Target, HNH domain-containing protein from Bacteria: MPCQLCQRPVDDLTEHHLVPRQHTRRRQLPTSETVLLCRPCHKQIHTLFDNHTLARDLNTLEQLQAEPKLQTFVAWVRKQQPHKRVRSYR
Parent nanobody, numbered like the target sequentially from the first residue shown: QVQLQESGGGLVQPGGSLRLSCAASGRTLSGPYLSWFRQAPGKEREFVAVAGRFGGSLFYADSVQGRFTVSRDDAKNTVYLQMNSLKPEDTAVYYCAIIEVRDDGRLEIYWGQGTQVTVSA

Structure prediction before any mutation:
């Protein structure tokens, strides 16, 4: 199963809630749809964007895939080996 | 016991269409990710498409993007793969799969029995 953001084939995927759980819990809403991301992509999303921005502006897979800062990160991470530990950048 | 059974495979000409279905017994299909994989002769099984837990977040392999559509109907306990503009290189055994995410991040994948799709003139 590839990472849904960078498409690297990794064994170790994490779930990202498209609307952060903090946001839905505060409003007593159901848990949102999720996507499967490699750890570097998942960390980078939360490094770049706060939960308010994610809930408002980046709450679909298509929005994440189109986001320019994430596209820059994805272009870089795709050149790394799938199991290599990578840094998150603001 | 989870049992997954694909149907809708067959022989089709290039440019044709097929709709695959996958029915589950022994569990509901609501909750997990639902996916399609395929395996051509002499090749490893490869990812085709996935639908997220609630039918959103559709994601496709580059080789099928724009031609295939994955969907789920949780009320019928069924996942579908609409395959359009079929090519000879789409010839494979197609497997549906249930993907569960463990607490440690590992995936558990439950495979169907497979259905043959053959695209030939």
């Amino acid at each position: 199963m590839p990472c849904q953001l960078c498409q690297r084939p990794v064994d170790d995927l994490t779930e990202h809630h498209l609307v952060p759980r903090q946001h839905t819990r505060r409003r007593q809403l159901p848990t949102s749809e999720t996507v499967l991301l490699c750890r570097p992509c998942h960390k980078q999303i939360h490094t770049l964007f706060d939960n308010h921005t994610l809930a408002r502006d980046l709450n679909t897979l298509e929005q994440l895939q189109a986001e320019p800062k994430l596209q820059t990160f994805v272009a870089w991470v795709r050149k790394q080996q799938p199991h290599k530990r990578v840094r998150s950048y603001r | 016991q989870v049992q997954l059974q694909e149907s809708g495979g067959g022989l089709v000409q290039p440019g044709g269409s097929l709709r695959l279905s996958c029915a589950a017994s022994g569990r509901t299909l609501s909750g997990p990710y639902l996916s399609w994989f395929r395996q051509a002769p002499g090749k490893e099984r490869e990812f085709v498409a996935v639908a997220g837990r609630f039918g959103g977040s559709l994601f496709y392999a580059d080789s099928v993007q724009g031609r295939f559509t994955v969907s789920r109907d949780d009320a019928k306990n069924t996942v579908y793969l609409q395959m359009n503009s079929l090519k000879p290189e789409d010839t494979a055994v197609y497997y549906c799969a249930i993907i569960e995410v463990r607490d440690d991040g590992r995936l558990e994948i439950y495979w169907g029995q497979g259905t043959q799709v053959t695209v030939s003139a």

Every structure and every outcome below is computed, not measured: the calls on binding rest on how well modelled interfaces scored.

**Trial 1: Gly52Leu**

Gly52 sits in the second binding loop (CDR2) of the nanobody, where it came near the target's Glu33 without a firm contact. The replacement gave it a large, greasy side chain. This mutant ranked far lower than the parent sequence, which stayed in place. The model reached no dependable arrangement for it, so new contacts cannot be read. A likely reason is that a bulky nonpolar group suits poorly a spot beside a charged glutamate.

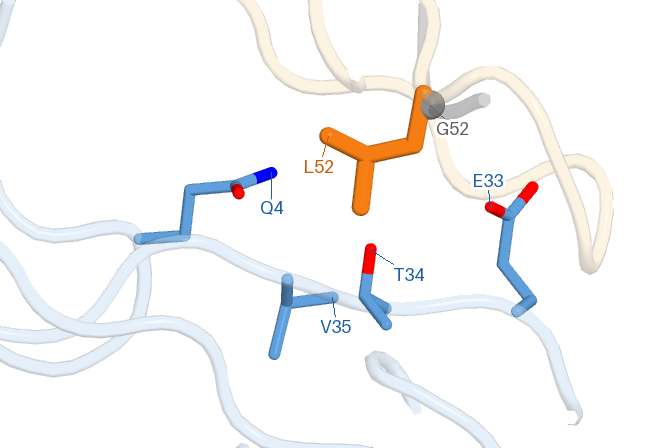
Gly52Leu laid onto the parent pose, with the old side chain in gray, the new one in orange and target residues Gln4, Glu33, Thr34 and Val35 in blue. Throughout, dashed lines are the polar contacts of just the one model drawn; only those that persist from model to model count as bonds in the text.

**Trial 2: Val50Arg + Gly52Lys**

Both replacements fell in CDR2 and both added positive charge. Val50 had rested against the target's Met1, a greasy contact, while Gly52 lay near Glu33. The pair was predicted to be strongly damaging, and the parent sequence was kept. Again the modelled complex was too uncertain to show what the new side chains touched. Placing a charged arginine where valine met methionine may have cost more than any attraction of Lys52 to Glu33 returned, but the two changes were not separated.

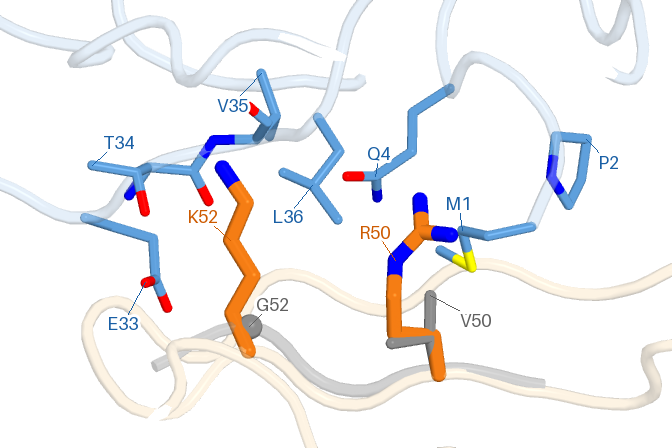
Val50Arg and Gly52Lys laid onto the parent pose, with target residues Met1, Pro2, Gln4, Glu33, Thr34, Val35 and Leu36.

**Trial 3: Gly52Asn + Val101Arg**

Here position 52 received a modest polar side chain, and Val101, in the third binding loop (CDR3), became arginine. Val101 had lain against the target's Glu15. The mutant ranked higher and became the new parent sequence. Asn52 formed a hydrogen bond with Gln4, and Arg101 a salt bridge with Glu15, as expected of opposite charges. The whole pose also shifted: Ser57 gained hydrogen bonds to Glu33, while Arg53 lost its backbone one to the same residue. The gain therefore belongs to the pair.

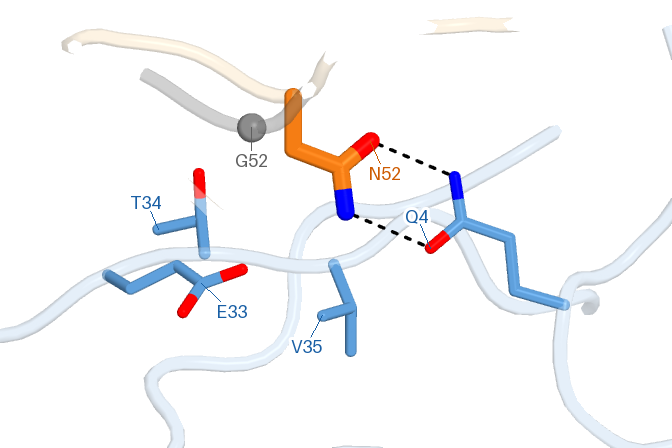
Gly52Asn in the modelled complex, with target residues Gln4, Glu33, Thr34 and Val35.

**Trial 4: Tyr33Lys + Ser57Tyr**

Tyr33, in the first binding loop (CDR1), hydrogen-bonded to the target's Glu15 and Thr34 and lay against Glu15 and Leu36. Ser57, in CDR2, hydrogen-bonded to Glu33 through both backbone and side chain and touched Leu61. Replacing both was predicted to be severely damaging, so the parent sequence stood. No trustworthy contacts emerged. Lysine could in principle attract Glu15, but it lacks the aromatic ring of tyrosine; the larger residue at 57 may equally have been at fault.

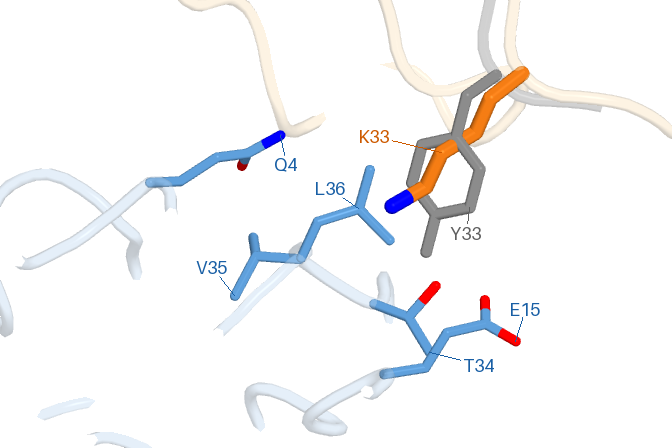
Tyr33Lys laid onto the parent pose, with target residues Gln4, Glu15, Thr34, Val35 and Leu36.

**Trial 5: Ser57Thr**

This mutant changed Ser57 alone, the residue bonded to Glu33 and touching Leu61. Threonine keeps the hydroxyl and adds one methyl group. Small as it was, the replacement ranked far lower, and the parent sequence was retained. The prediction lost its firm placement of the two chains, and the known contacts do not explain why so mild a change had so large an effect.

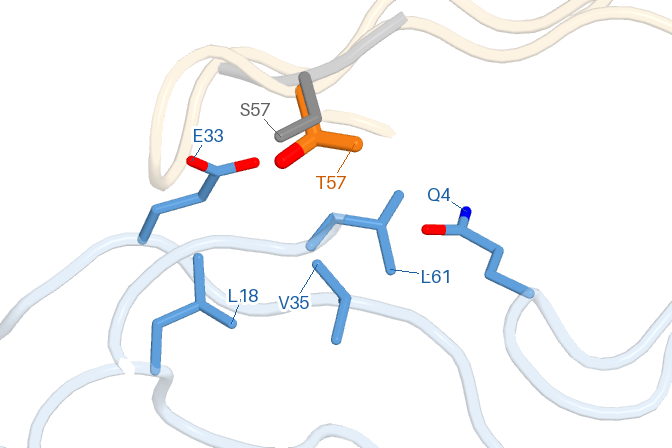
Ser57Thr laid onto the parent pose, with target residues Gln4, Leu18, Glu33, Val35 and Leu61.

**Trial 6: Tyr33Ile**

Tyr33 was replaced on its own, by a residue that is greasy but neither aromatic nor able to hydrogen-bond through its side chain. The tyrosine had been doing both jobs, bonding to Glu15 and Thr34 while covering Leu36. The outcome was a steep fall in rank, and the parent sequence was unchanged. The model gave no reliable interface. Since isoleucine keeps the greasy character, losing the hydrogen bonds to Glu15 and Thr34 is a plausible cause.

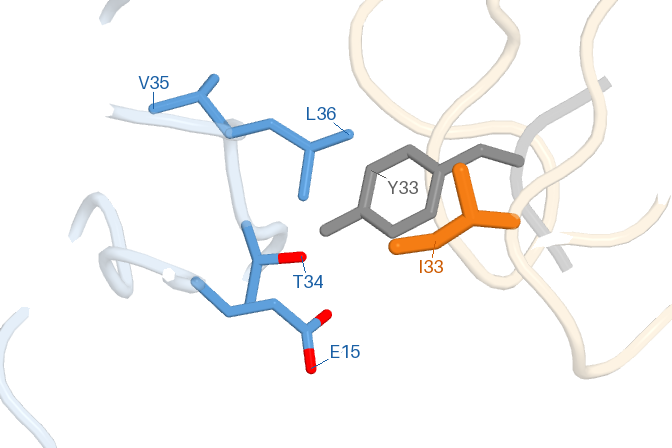
Tyr33Ile in its modelled pose, with target residues Glu15, Thr34, Val35 and Leu36.

**Trial 7: Phe59Tyr + Arg101Ile**

Phe59, in CDR2, lay against the target's Gln4 and Gln7, and Arg101 held its salt bridge with Glu15. The first replacement added a hydroxyl to the ring; the second removed a charge. Together they were predicted to be heavily damaging, and the parent sequence carried on. No settled interface was available to inspect. Loss of the attraction between Arg101 and Glu15 may have contributed, but the trial cannot say which change mattered more.

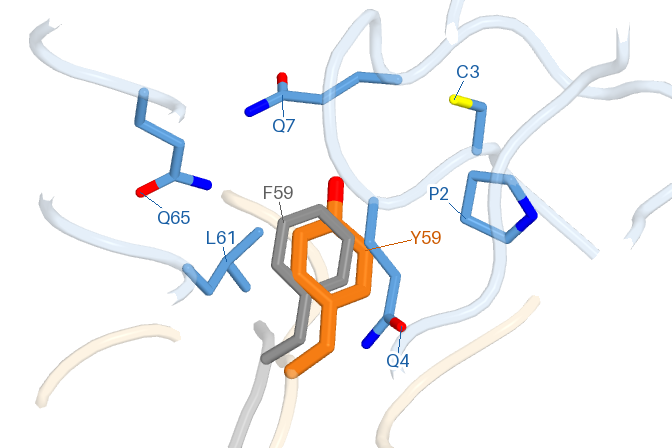
Phe59Tyr in its modelled pose, with target residues Pro2, Cys3, Gln4, Gln7, Leu61 and Gln65.

**Trial 8: Ile109Tyr**

Ile109, near the end of CDR3, made only marginal contact with the target's Met1. Tyrosine offered a larger side chain with a polar hydroxyl. The replacement was predicted to be advantageous, and the mutant became the parent sequence. Tyr109 hydrogen-bonded to the backbone of Met1, an interaction the isoleucine side chain could not make. Nearby, Leu107 moved from Glu15 to Leu36, and Phe37 lost its contact with Met1. The new hydrogen bond is the likeliest source of the gain.

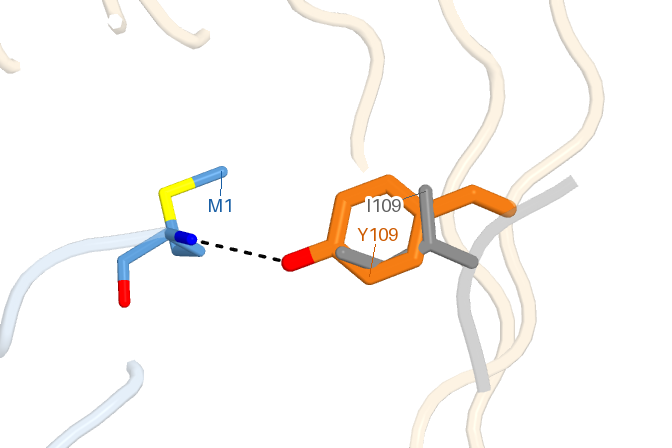
Ile109Tyr in the modelled complex, with target residue Met1.

**Trial 9: Gly56Glu + Phe59Leu + Arg101His + Tyr109Ser**

Four positions changed at once. Gly56 sat close to Glu33; Phe59 covered Gln4, Gln7 and Leu61; Arg101 paired with Glu15; Tyr109 bonded to the backbone of Met1. The mutant ranked far lower and was not carried forward. Its binding arrangement could not be resolved with any assurance. A new glutamate facing Glu33 would be expected to repel it, but with the other three changes alongside, that remains only one candidate.

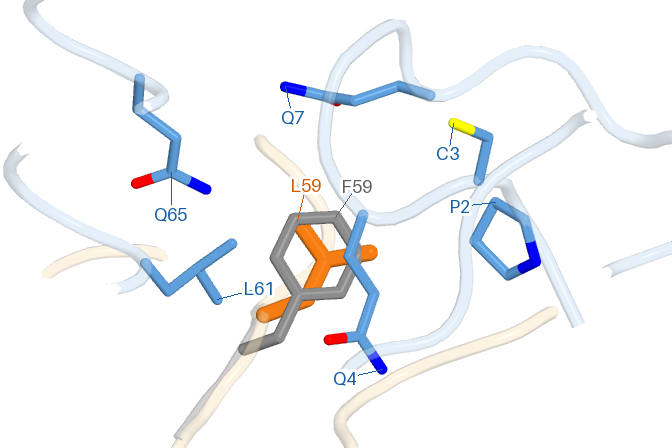
Phe59Leu laid onto the parent pose, with target residues Pro2, Cys3, Gln4, Gln7, Leu61 and Gln65.

**Trial 10: Tyr33Gly**

Glycine at position 33 removed the whole side chain that had bonded to Glu15 and Thr34 and lain against Leu36. This single replacement was predicted to be very damaging, leaving the parent sequence as it was. The model found no convincing way to dock the two proteins. With no side chain, glycine could supply neither the hydrogen bonds nor the aromatic surface, which fits the result.

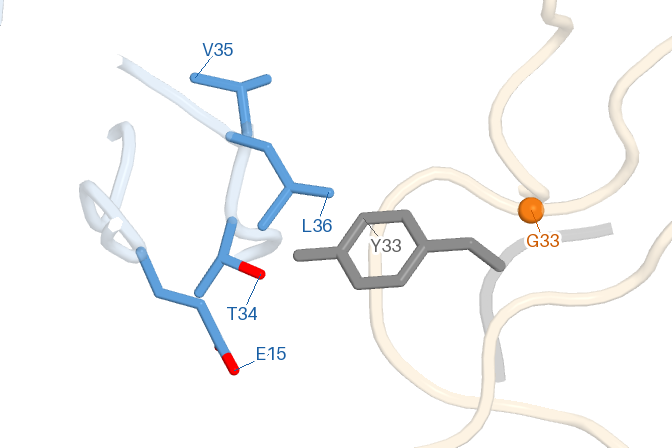
Tyr33Gly in its modelled pose, with target residues Glu15, Thr34, Val35 and Leu36.

**Trial 11: Tyr33Glu + Ser35His**

Tyr33 again gave up its contacts with Glu15, Thr34 and Leu36, this time to an acidic residue. Ser35, also in CDR1, had been only marginally near Met1. The mutant fell far down the ranking, and the parent sequence held. Its interface was left undefined. Repulsion between Glu33 of the binder and Glu15 of the target is a reasonable suspicion, although the effect of His35 was not isolated.

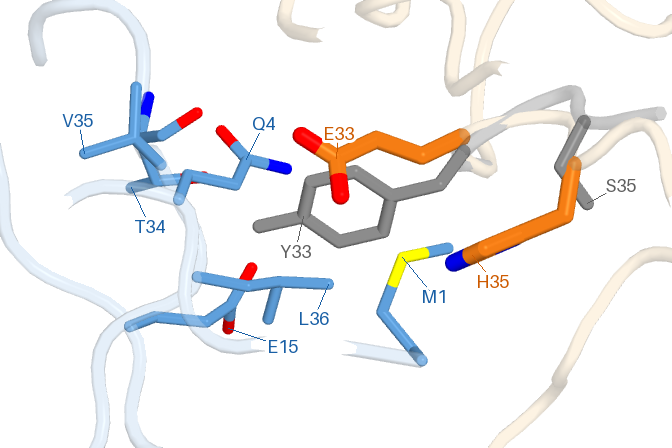
Tyr33Glu and Ser35His laid onto the parent pose, with target residues Met1, Gln4, Glu15, Thr34, Val35 and Leu36.

**Trial 12: Phe54Leu + Arg101Val**

Phe54, in CDR2, had no lasting contact in the parent sequence, whereas Arg101 had its salt bridge with Glu15. The second replacement restored the valine of the starting design. The pair ranked higher and was adopted as the parent sequence. Leu54 now touched the target's Glu33 and bonded to it through its backbone; Arg53 and Gly55 gained backbone hydrogen bonds there too, and Asn52 bonded to the backbone of Thr34. Val101 still lay against Glu15. Arg53 kept its own salt bridge with Glu15, which may be why Arg101 could be spared.

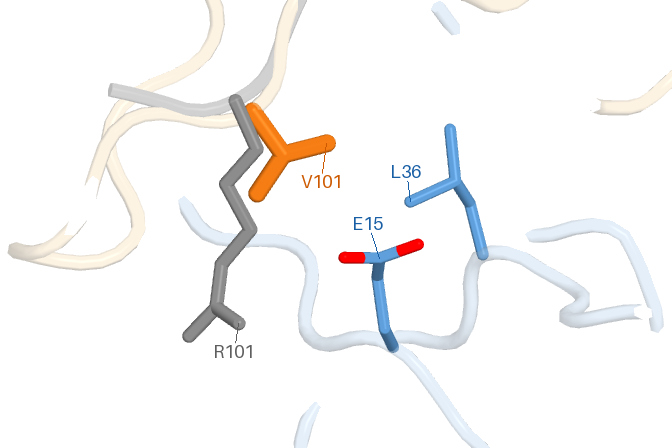
Arg101Val in the modelled complex, with target residues Glu15 and Leu36.

**Trial 13: Val50Phe + Arg53Met + Leu54Phe + Ser57Thr**

All four replacements were in CDR2. Val50 touched Met1; Arg53 paired with Glu15 and bonded to Glu33 through its backbone; Leu54 and Ser57 both engaged Glu33, and Ser57 also met Leu61. The combination was predicted to be severely damaging, so the parent sequence remained. Phe50 reached Met1 and Gln4, and Thr57 kept its hold on Glu33, but Met53 and Phe54 made no lasting contact. Methionine carries no charge to pair with Glu15, so that lost salt bridge is a likely part of the cause.

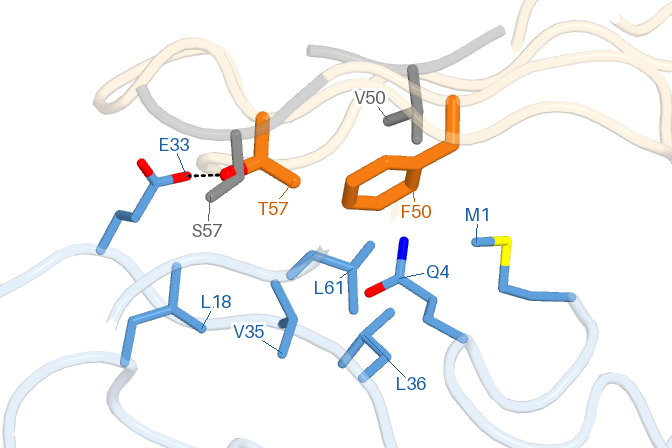
Val50Phe and Ser57Thr in the modelled complex, with target residues Met1, Gln4, Leu18, Glu33, Val35, Leu36 and Leu61.

**Trial 14: Ser30Arg + Ser57Thr + Ile99Val + Asp104Gly**

Ser30 in CDR1 and Asp104 in CDR3 had no steady contact with the target. Ser57 bonded to Glu33 through its backbone and touched Leu61, and Ile99 in CDR3 was only marginally near Met1. The four together ranked higher, giving a new parent sequence. Arg30 still touched nothing, and Thr57 preserved the contacts of serine. Val99 settled against Met1, and Gly104 formed a backbone hydrogen bond with the target's Arg39. Those two new contacts may account for the gain, but no single change can claim it.

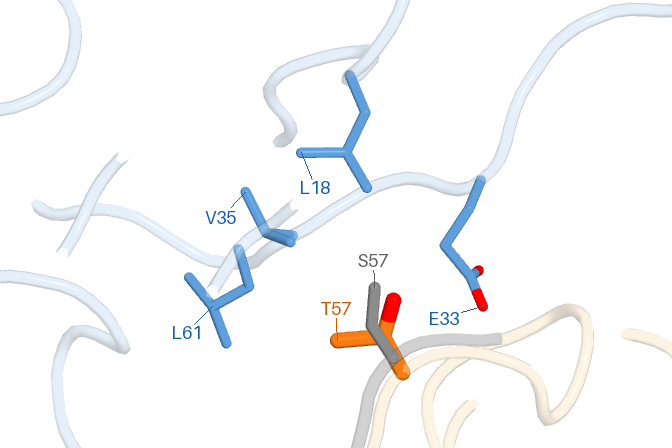
Ser57Thr in the modelled complex, with target residues Leu18, Glu33, Val35 and Leu61.

**Trial 15: Leu54Tyr + Arg106Gln**

Leu54 touched Glu33 and bonded to it through its backbone; Arg106, in CDR3, had no steady target contact. The mutant ranked lower, though without the collapse seen in many others, and the parent sequence was kept. Neither Tyr54 nor Gln106 made a lasting contact. Arg53 and Gly56 also lost backbone hydrogen bonds to Glu33, and Asn52 lost its bond to Thr34. The larger ring at 54 probably fitted less well beside Glu33, though the trial did not test it alone.

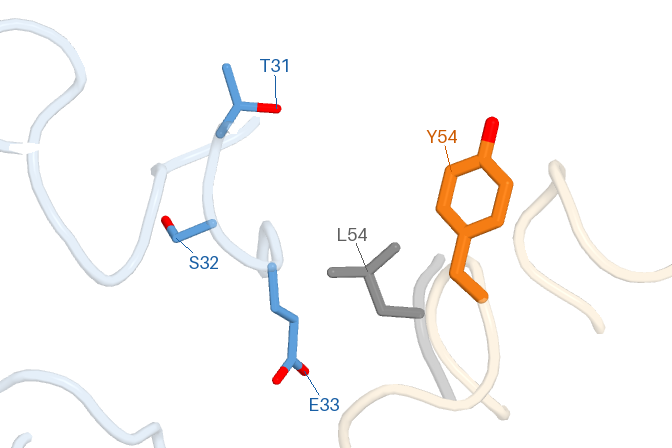
Leu54Tyr in the modelled complex, with target residues Thr31, Ser32 and Glu33.

**Trial 16: Tyr33Asp**

Aspartate replaced the tyrosine that bonded to Glu15 and Thr34 and lay against Leu36. Predicted to be extremely damaging, the change left the parent sequence untouched. No usable interface came out of the model. A short acidic side chain would be expected to repel Glu15 and cannot cover Leu36 as an aromatic ring does.

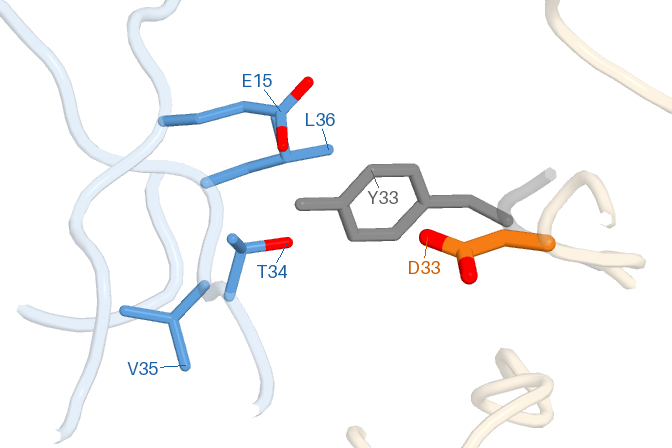
Tyr33Asp laid onto the parent pose, with target residues Glu15, Thr34, Val35 and Leu36.

**Trial 17: Tyr33Lys + Ser35Tyr**

Lysine returned at position 33, now beside a tyrosine in place of Ser35, which had hovered near Met1. The contacts at stake were again those of Tyr33 with Glu15, Thr34 and Leu36. The mutant ranked far lower, and the parent sequence was not displaced. The two chains were not placed with confidence. A positive charge near Glu15 evidently did not make up for the lost tyrosine, unless Tyr35 itself did the harm.

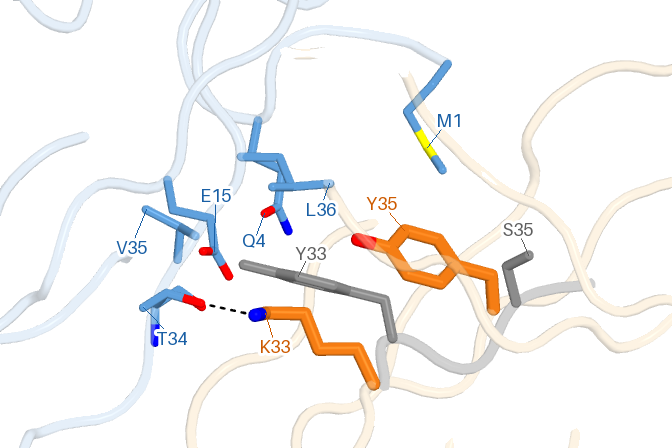
Tyr33Lys and Ser35Tyr in the modelled pose, with target residues Met1, Gln4, Glu15, Thr34, Val35 and Leu36.

**The best design and what this target wants**

The best design overall was the parent sequence set in trial 14, which ranked far higher than the starting nanobody: QVQLQESGGGLVQPGGSLRLSCAASGRTLRGPYLSWFRQAPGKEREFVAVANRLGGTLFYADSVQGRFTVSRDDAKNTVYLQMNSLKPEDTAVYYCAIVEVRDGGRLEYYWGQGTQVTVSA

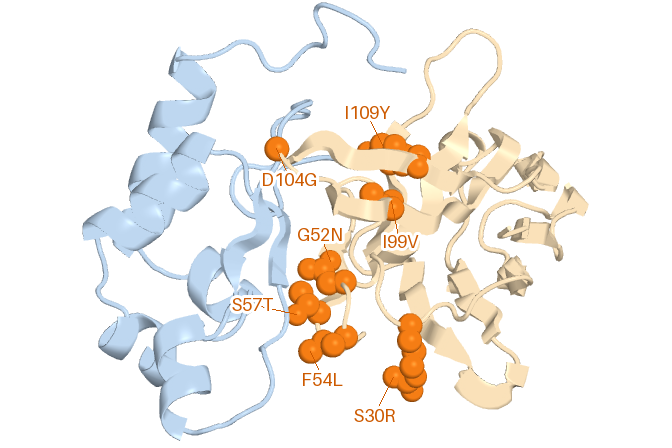
The whole final complex, with the target in pale blue, the binder in pale orange and the side chains that differ from the start as orange spheres.

The predictions favor a binder that grips the target's Glu15 and Glu33 and covers its greasy first residues. Position 33 is the clearest case: it wants tyrosine, which bonds to Glu15 and Thr34 and covers Leu36. Isoleucine, glycine and aspartate each failed there alone, and lysine and glutamate failed in company.

Arg53 should stay positive to pair with Glu15; its one replacement came in a damaging group. With it in place, position 101 accepted either valine or arginine within improving pairs. Position 52 favors asparagine, small and polar, over leucine; lysine there was tried only beside Val50Arg. Leucine at 54 suits the stretch by Glu33 better than tyrosine appeared to, though neither was tested alone.

Around Met1, Tyr109 has the firmest support, having been advantageous by itself. Val50, Val99 and the unvaried Phe47 supply greasy contact, and charge at position 50 is best avoided. Phe59 covers Gln4, Gln7 and Leu61, and both groups that altered it were damaging. Gly104 adds a backbone bond to Arg39, with its benefit unproven in isolation.

Position 57 calls for caution: threonine was damaging alone in one parent sequence, yet part of an improvement in a later one. A replacement is best judged again whenever its surroundings change. Above all, the predictions advise against adding acidic side chains near Glu15 or Glu33.